# Single changes in a minibinder for pyruvate formate-lyase 1-activating enzyme

The target is bacterial pyruvate formate-lyase 1-activating enzyme.

Target sequence: MDERETLMLGGLTPFTTIDFPGRLAAVVFCQGCPWRCSYCHNPHLLTARTVSQAPSLSWEAVLAWLETRCGLLDGIVFSGGEPLLQRGLPQAAASVRDMGFAVALHTAGPYPQRLERILPLVDWVGFDIKAPFDAYYSVTGATGSKARESLAMLLSSGVNHELRFTLAPALDSNAIIRLADELAGLGVQRLVLQIHRKHGQSDPVPAEQLLAAVAERIPDFMVR

Starting binder: KTDEEKLEFYKKMGKRIVTIMLNEVPKDDYAEEKIAFLKKKMPKALEKLYAKYKKKIEKVKPKDNADLFTEFALEVVAAFNKYSEEFDKMQ

Predicted starting complex, target first:
């Protein structure tokens, strides 16, 4: 790979109003994820490579397209499977910043050192917490230690962010409360609880008692 | 930023959302007519949204500023899609 290592892409959303708060953005979906979460939002992006198939969308084509969006879009979101898997992500972020776009990163944080290296190029992070850190294996197939390390780096960095946690049916209330306690101990003030959706249907709204317990620990908590 | 400055930002961004979405209209035989229809309908829809969000901006807590903008942006998109669908049904 040359100095401009390319991104392996699984998709592009050309316009979003929700994935980069306060900004009009496009979403670039990176191919590949090191984890196999039971409730993956983009399961078609899990493989690191479609080695037998070239990607249908090149990063060079996306860059050319973004030139036509200068003055219209404010930012680019790197999402997908796991963008931090992509060695070309820092160069990609630098390229779009040189064009005048703000950069957002959606990540589950499996690579703390890669996160640390890219954070100076990132204006906003959507950080996905998959489980209480001591229960990560049952959800992701990996331990939670890397995600915990990444969260600590993010919190200490001063980069604007949103912490998100998806309420999966398999997680009990005590596990969610343990997560809230740990986040509160790290000084977290805001948490977004996301209702799990399957086939367009949302899971039930959590019990009021659980929501109250989370709110006791995290003062700016919301359900989405 | 003052409430007035926030509202001017919403107005700027509402017009930009409409421009972005017009650029995404499929280039088919009806594209020119559909763009003209949308350009006719969207200004009134935007003015209603500006009035609605002027009031919401006055009450929003600073920590919720980005969420309020997202709510506005989604309503602009919803209005555009509504008129886009109305045009398609006339065909």
């Amino acid at each position: 790979m040359d100095e401009r290592e390319t991104l392996m892409l699984g998709g592009l959303t050309p316009f979003t109003t929700i994935d980069f708060p306060g900004r009009l953005a496009a979403v670039v979906f990176c191919q590949g994820c090191p984890w196999r979460c039971s409730y993956c939002h983009n399961p078609h992006l899990l493989t690191a490579r479609t080695v037998s198939q070239a990607p249908s969308l090149s990063w060079e084509a996306v860059l050319a397209w973004l030139e036509t969006r200068c003055g219209l879009l404010d930012g680019i979101v790197f999402s997908g499977g796991e963008p931090l898997l992509q060695r070309g992500l820092p160069q990609a972020a630098a390229s779009v910043r040189d064009m005048g776009f703000a950069v957002a990163l959606h990540t589950a944080g499996p690579y703390p050192q890669r996160l640390e290296r890219i954070l100076p190029l990132v204006d906003w992070v959507g950080f996905d917490i998959k489980a209480p850190f001591d229960a990560y294996y049952s959800v992701t197939g990996a331990t939670g230690s890397k995600a915990r390390e990444s969260l600590a780096m993010l919190l200490s960095s001063g980069v604007n962010h949103e912490l998100r946690f998806t309420l999966a049916p398999a997680l009990d209330s005590n596990a969610i409360i343990r997560l809230a306690d740990e986040l509160a101990g790290l000084g977290v003030q805001r948490l977004v609880l996301q209702i799990h959706r399957k086939h367009g249907q949302s899971d039930p709204v959590p019990a009021e008692q659980l929501l109250a317990a989370v709110a006791e620990r995290i003062p700016d908590f919301m359900v989405r | 930023k003052t409430d007035e400055e926030k509202l001017e930002f919403y107005k700027k961004m509402g017009k930009r959302i409409v421009t972005i979405m017009l650029n995404e209209v499929p280039k088919d035989d009806y594209a020119e007519e559909k763009i003209a229809f949308l350009k006719k309908k969207m200004p009134k829809a935007l003015e209603k949204l500006y009035a609605k969000y002027k009031k919401k901006i006055e009450k929003v807590k600073p920590k919720d500023n980005a969420d309020l903008f997202t709510e506005f942006a989604l309503e602009v998109v919803a209005a555009f899609n509504k008129y886009s669908e109305e045009f398609d049904k006339m065909q």

All structures and outcomes here are computed predictions, and none has been checked by experiment.

1. The first design carries D67E, in binder helix 3, where Asp67 forms a salt bridge with target Arg190. Should we consider it a downgrade from the starting binder? No, it is predicted to be essentially a lateral move. Glu67 keeps the bridge and also rests against target Met222, with no evident benefit. Either acidic side chain seems to serve, and the starting binder remains the current lead.

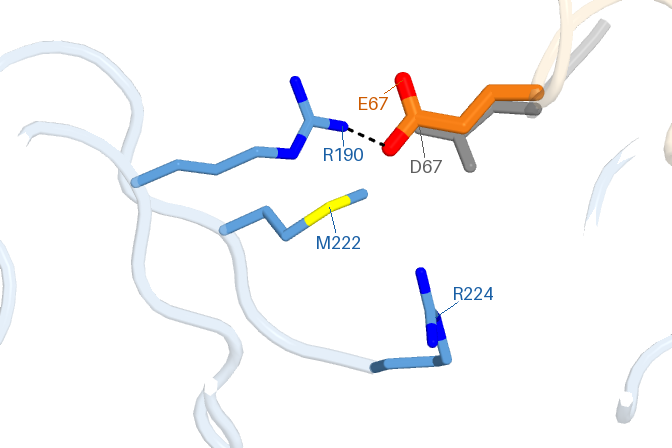
D67E is shown with the old side chain in gray, the new one in orange, and target Arg190, Met222 and Arg224 in blue. These views use one predicted model apiece and draw its polar contacts as dashes; some don't hold up in repeat predictions, and the text doesn't count them.

2. A73V enlarges Ala73, which sits against target Thr17 from binder helix 3. The verdict? Strongly detrimental, by prediction, so alanine stays. No reliable bound arrangement emerges, which leaves no new contacts to inspect. Valine branches close to the backbone, and its extra bulk probably does not fit against this target loop.

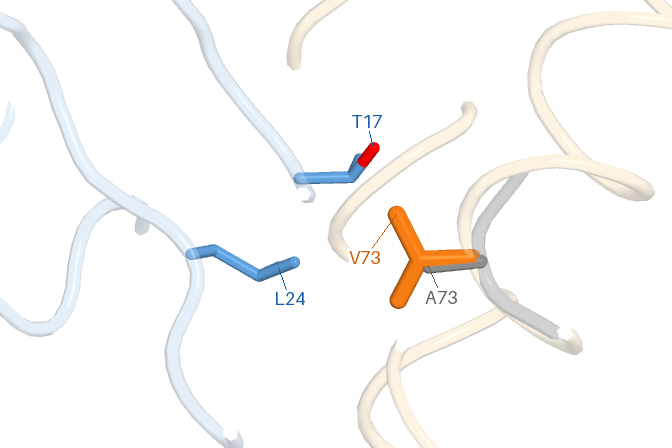
A73V is laid onto the earlier design's pose, beside target Thr17 and Leu24.

3. R16Y replaces Arg16 in binder helix 1. This arginine forms a salt bridge with target Asp74, lies against Leu72 and hydrogen-bonds to the backbone of Gly71 and Leu72. Does predicted binding survive intact? No, it weakens sharply, and the change is dropped. The binder cannot be placed with confidence, likely because a rigid, neutral ring cannot reproduce arginine's charge pairing and hydrogen bonds.

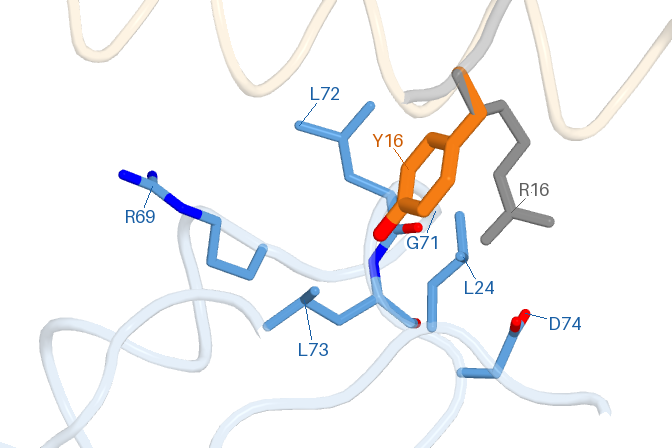
R16Y is overlaid on the earlier pose, with target residues including Gly71, Leu72 and Asp74.

4. N23I alters Asn23 in binder helix 1, which only grazes target Leu72. Would it hurt the binder's modelled grip? No, it would improve it, and this design becomes the current lead. Ile23 makes just glancing contact with target Arg69 and Leu72, so contacts explain little of the gain. A nonpolar side chain may suit this edge of the interface, and asparagine is also a relatively poor helix former.

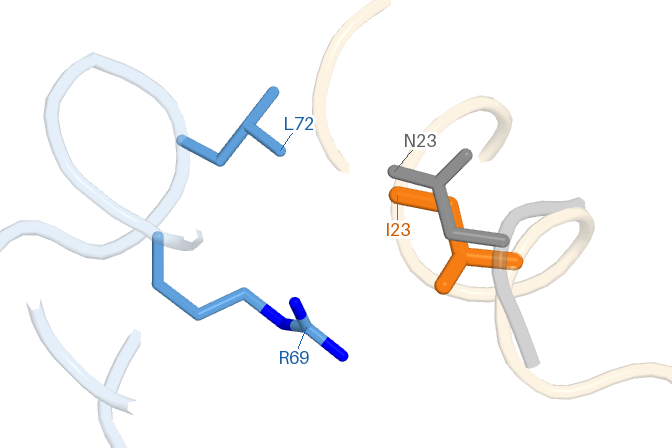
N23I appears beside target Arg69 and Leu72.

5. R16E reverses the charge of binder Arg16, which now pairs with target Asp74, leans on Leu72 and hydrogen-bonds to the Gly71 backbone. Does this design hold the target more tightly? Seemingly not; its predicted grip loosens greatly, and Arg16 is kept. No trustworthy complex is obtained. Glutamate would face the like charge of Asp74 and could not donate the backbone hydrogen bond, which plausibly accounts for the loss.

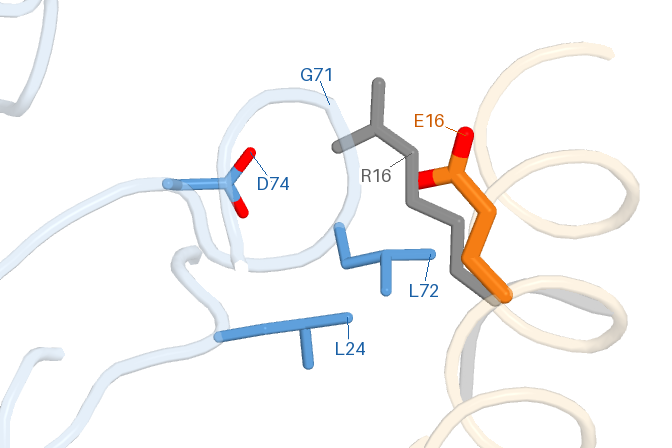
R16E is placed on the earlier pose, near target Leu24, Gly71, Leu72 and Asp74.

6. I20R changes Ile20 in binder helix 1, which nestles against target Phe15 and Leu72. Should this count as a downgrade from the current lead? Yes, a large predicted downgrade, and it is set aside. The bound position becomes uncertain. The likely cause is that a long, charged side chain is costly to bury on a nonpolar patch that isoleucine covers well.

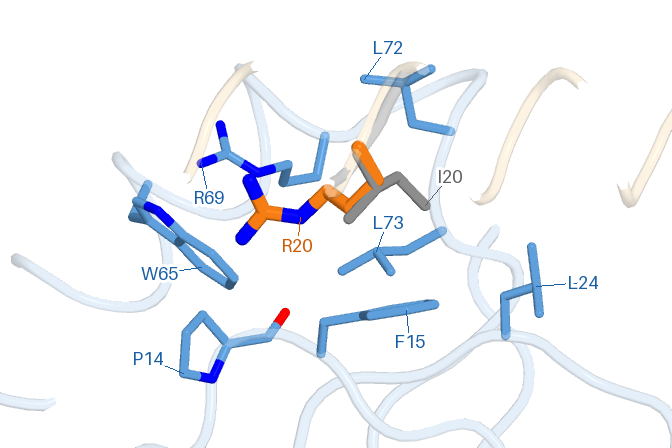
I20R is laid onto the earlier pose, among target residues including Phe15, Trp65, Arg69 and Leu72.

7. E32P puts proline into binder helix 2 in place of Glu32, which has no lasting contact with the target. What is the verdict? Beneficial, according to the prediction, so E32P joins N23I in the current lead. Pro32 makes no steady contact either, so the interface offers no explanation. Proline restricts the backbone and can suit the first turn of a helix, so it may steady the binder's own fold.

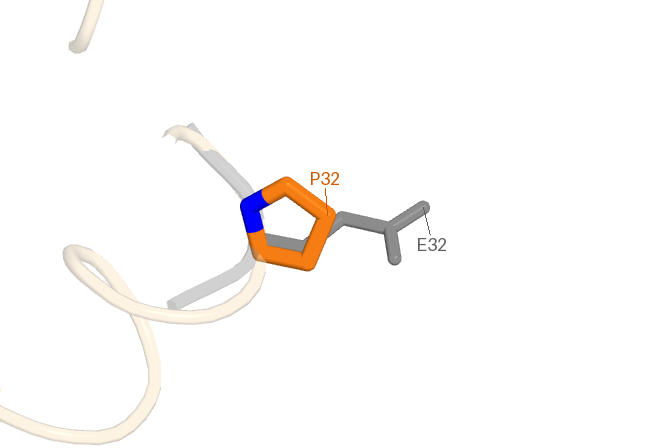
E32P is shown with the old binder laid onto the new pose and no target residue close enough to draw.

8. F9Y adds a hydroxyl to Phe9 in binder helix 1, which just brushes target Gly22. Does modelled binding come through intact? Yes, intact but about the same, so Phe9 stays. Tyr9 hydrogen-bonds to the Gly22 backbone. Elsewhere, binder Ile23 and Phe69 gain contact with target Arg69 and Arg23, respectively, while binder Arg16 loses touch with target Leu24. These shifts may cancel, or the new hydrogen bond may merely replace one with water.

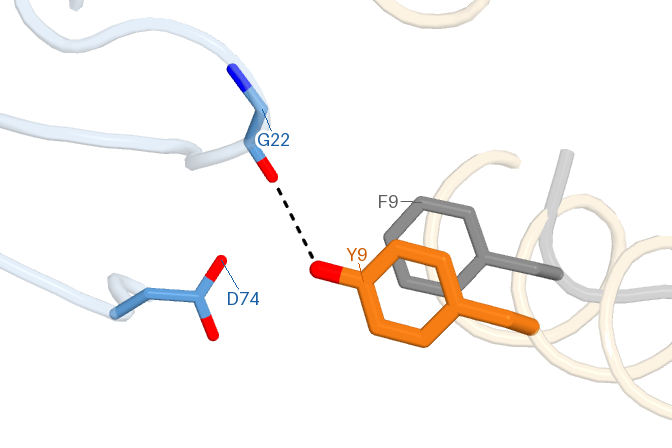
F9Y is drawn with target Gly22 and Asp74.

9. A51P replaces Ala51, a residue of binder helix 2 without persistent target contact. Would it harm the binder's grip? No, binding is expected to hold steady, and the current lead is unchanged. Pro51 also stays clear of the target. Binder Asp64 gains a salt bridge with target Arg190 but comes near the like charge of target Asp220, so attraction and repulsion may offset each other.

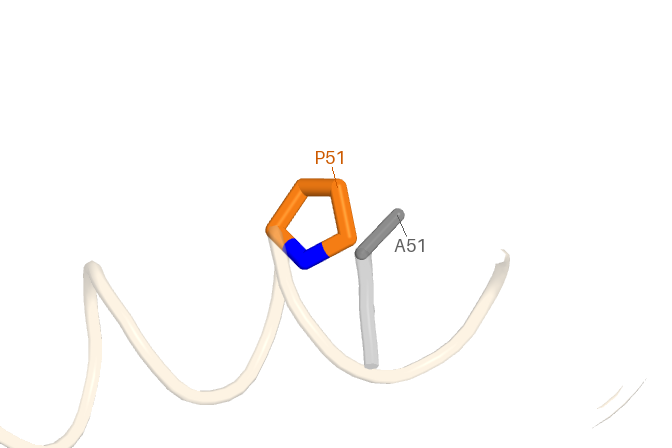
A51P is shown with no target residue near enough to include.

10. K63Y swaps out Lys63 in binder helix 3, the salt-bridge partner of target Asp220. Does this design cling more tightly? Apparently not; its computed grip loosens, and lysine is retained. Tyr63 finds no stable contact with the target. The design seems to give up a charge pair and get nothing in return.

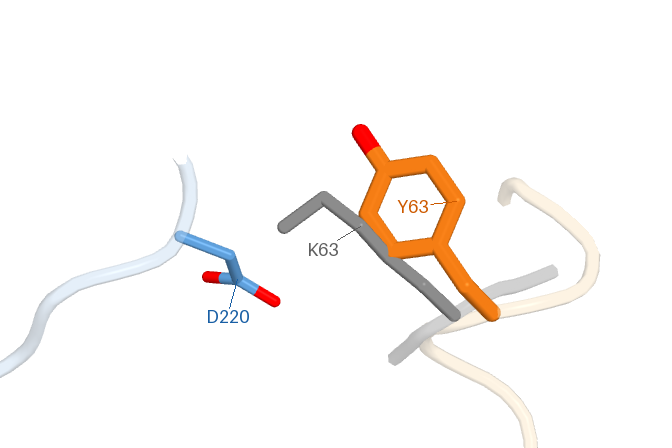
K63Y appears with target Asp220.

11. N65V changes Asn65, which lies in binder helix 3 and does not consistently touch the target. Is it a downgrade from the current lead? No, it is a predicted upgrade, carried forward with N23I/E32P. Val65 has no steady target contact either. Binder Phe69 gains contact with target Arg23, yet binder Arg16 loses its hydrogen bond to target Gly71, and binder Lys63 and Asp67 lose their bridges to target Asp220 and Arg190. The contacts do not readily explain the gain, though they suggest that those bridges are dispensable in this design.

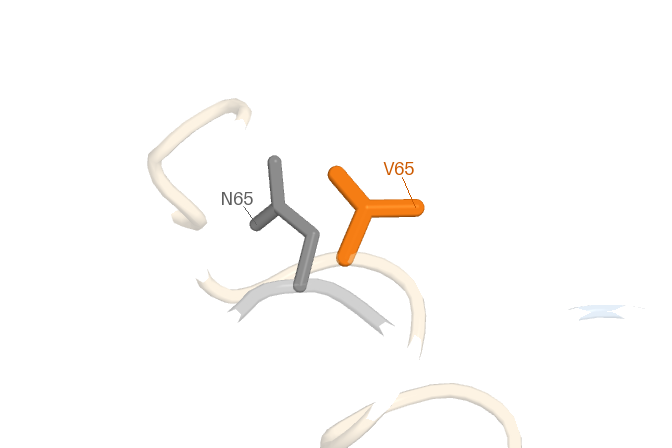
N65V is pictured with no target residue within drawing distance.

12. A73Y puts an aromatic ring at binder Ala73, whose methyl group meets target Thr17. The verdict on this one? Severely detrimental in the prediction, so the current lead stands. No dependable placement on the target is found. Together with the valine result, this suggests that helix 3 approaches the target too closely here to accommodate much more than alanine.

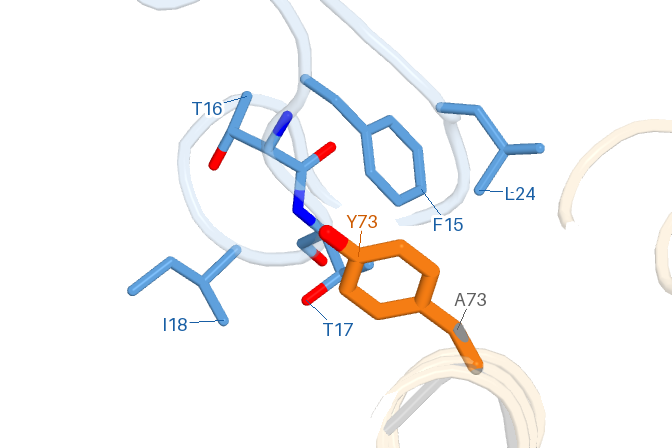
A73Y is overlaid on the earlier pose, with target residues including Phe15, Thr17 and Ile18.

13. I23L moves the side-chain branch of binder Ile23, which lightly touches target Arg69 and Leu72. Does predicted binding survive the change? Yes, it is essentially unaltered, and Ile23 stays. Leu23 settles more fully against Arg69 without a clear advantage. Nonpolar character may matter more at this position than exact shape.

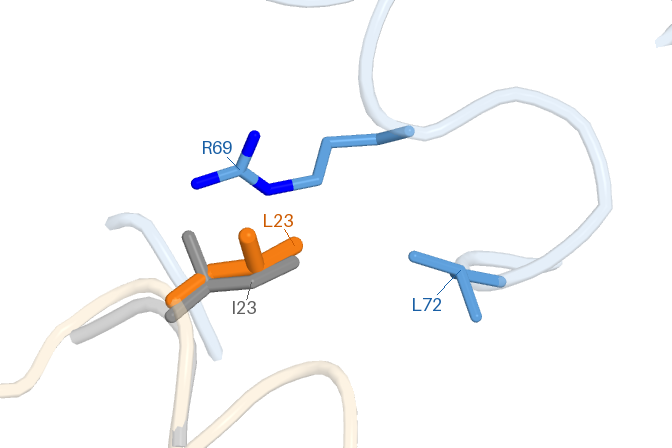
I23L is shown next to target Arg69 and Leu72.

14. M21R replaces Met21 in binder helix 1, which lies against the ring of target Phe15. Would it hurt the binder's grip? Yes, it is predicted to weaken binding greatly, and it is not kept. The binder adopts a different pose, in which Arg21 touches target Leu24, hydrogen-bonds to the Leu72 backbone and pairs with Asp74. These are the partners of binder Arg16 in the current lead. A charge probably suits Phe15 poorly, and attractive contacts in a new pose need not repay the loss of the old fit.

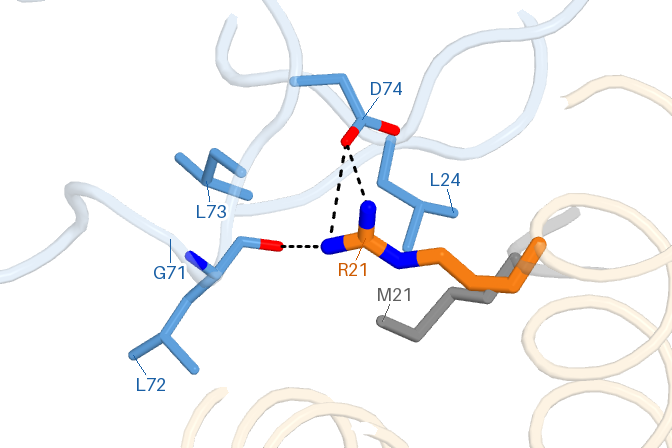
M21R is shown with the old binder laid onto the new pose, near target residues including Leu24, Leu72 and Asp74.

15. R16Y is now made in the N23I/E32P/N65V binder, where Arg16 rests on target Leu24 and Leu72, hydrogen-bonds to the Leu72 backbone and bridges to Asp74. Does this design hold on more tightly? Seemingly not; its modelled grip is far looser, and arginine remains. In an altered pose, Tyr16 lies against target Phe15, Leu24, Leu72 and Leu73. Nonpolar contact apparently cannot replace the polar interactions that help position helix 1.

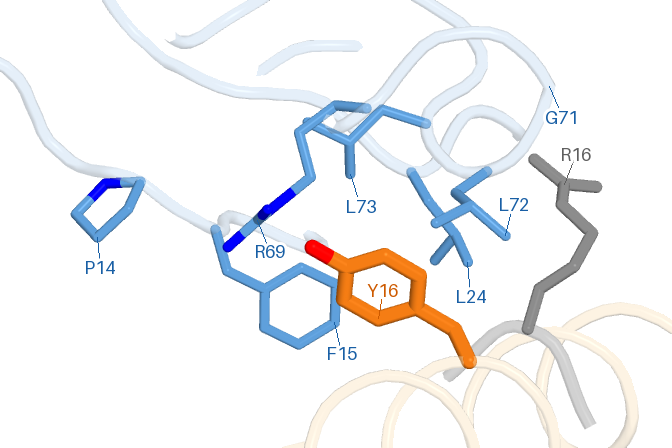
R16Y is drawn among target residues including Phe15, Leu24, Leu72 and Leu73.

16. T70S removes a methyl group from Thr70 in binder helix 3, which only skims target Thr17 and Ile18. Should we call it a downgrade from the current lead? Yes, a predicted downgrade, so threonine stays. Ser70 hydrogen-bonds to the Thr17 backbone, but that does not appear to compensate. The methyl group may provide useful nonpolar cover near Ile18, although such light contact makes this uncertain.

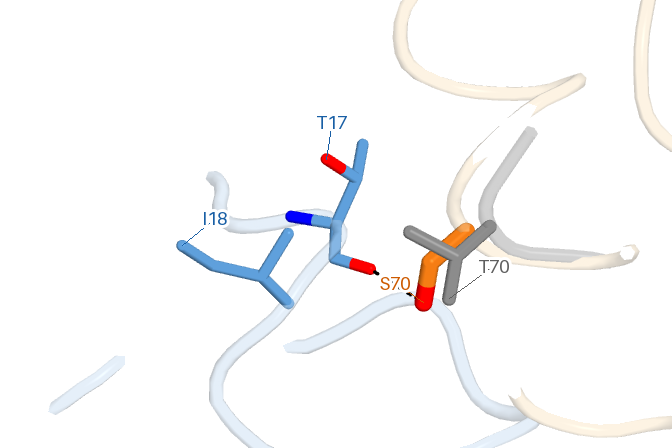
T70S appears beside target Thr17 and Ile18.

The best design overall carries N23I/E32P/N65V and is predicted to be far better than the starting binder.

Final sequence: KTDEEKLEFYKKMGKRIVTIMLIEVPKDDYAPEKIAFLKKKMPKALEKLYAKYKKKIEKVKPKDVADLFTEFALEVVAAFNKYSEEFDKMQ

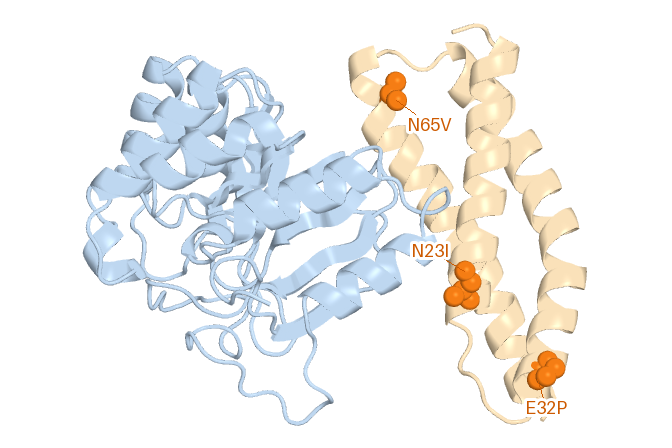
The whole final complex is shown with the target in pale blue, the binder in pale orange and the side chains changed by N23I/E32P/N65V as orange spheres.

The predictions favor a binder that covers the target's nonpolar loop residues and pairs with the charges beside them. On binder helix 1, Met13, Ile17, Thr19, Ile20 and Met21 cover target Phe15, Leu24 and Leu72, with nonpolar side chains preferred over arginine at positions 20 and 21. Binder Arg16 engages target Asp74 and the Leu72 backbone, while binder Glu24 pairs with target Arg69. On helix 3, binder Ala66 meets target Pro21, and binder Phe69 spans target Gly22 to Leu24. Near target Thr17, the favored binder residues are a small alanine at 73 and threonine over serine at 70. The roles of binder positions 13, 17, 19, 24, 66 and 69 rest on modelled contacts alone, since none is varied.

Beyond this core, the predictions favor isoleucine or leucine at binder position 23, along with Pro32 and Val65, which make no steady target contact. They argue against tyrosine or glutamate at 16, a charge facing target Phe15 and extra bulk at 73. They also disfavor tyrosine in place of binder Lys63, and suggest that an added hydrogen bond or outlying salt bridge is not enough by itself to make a better design.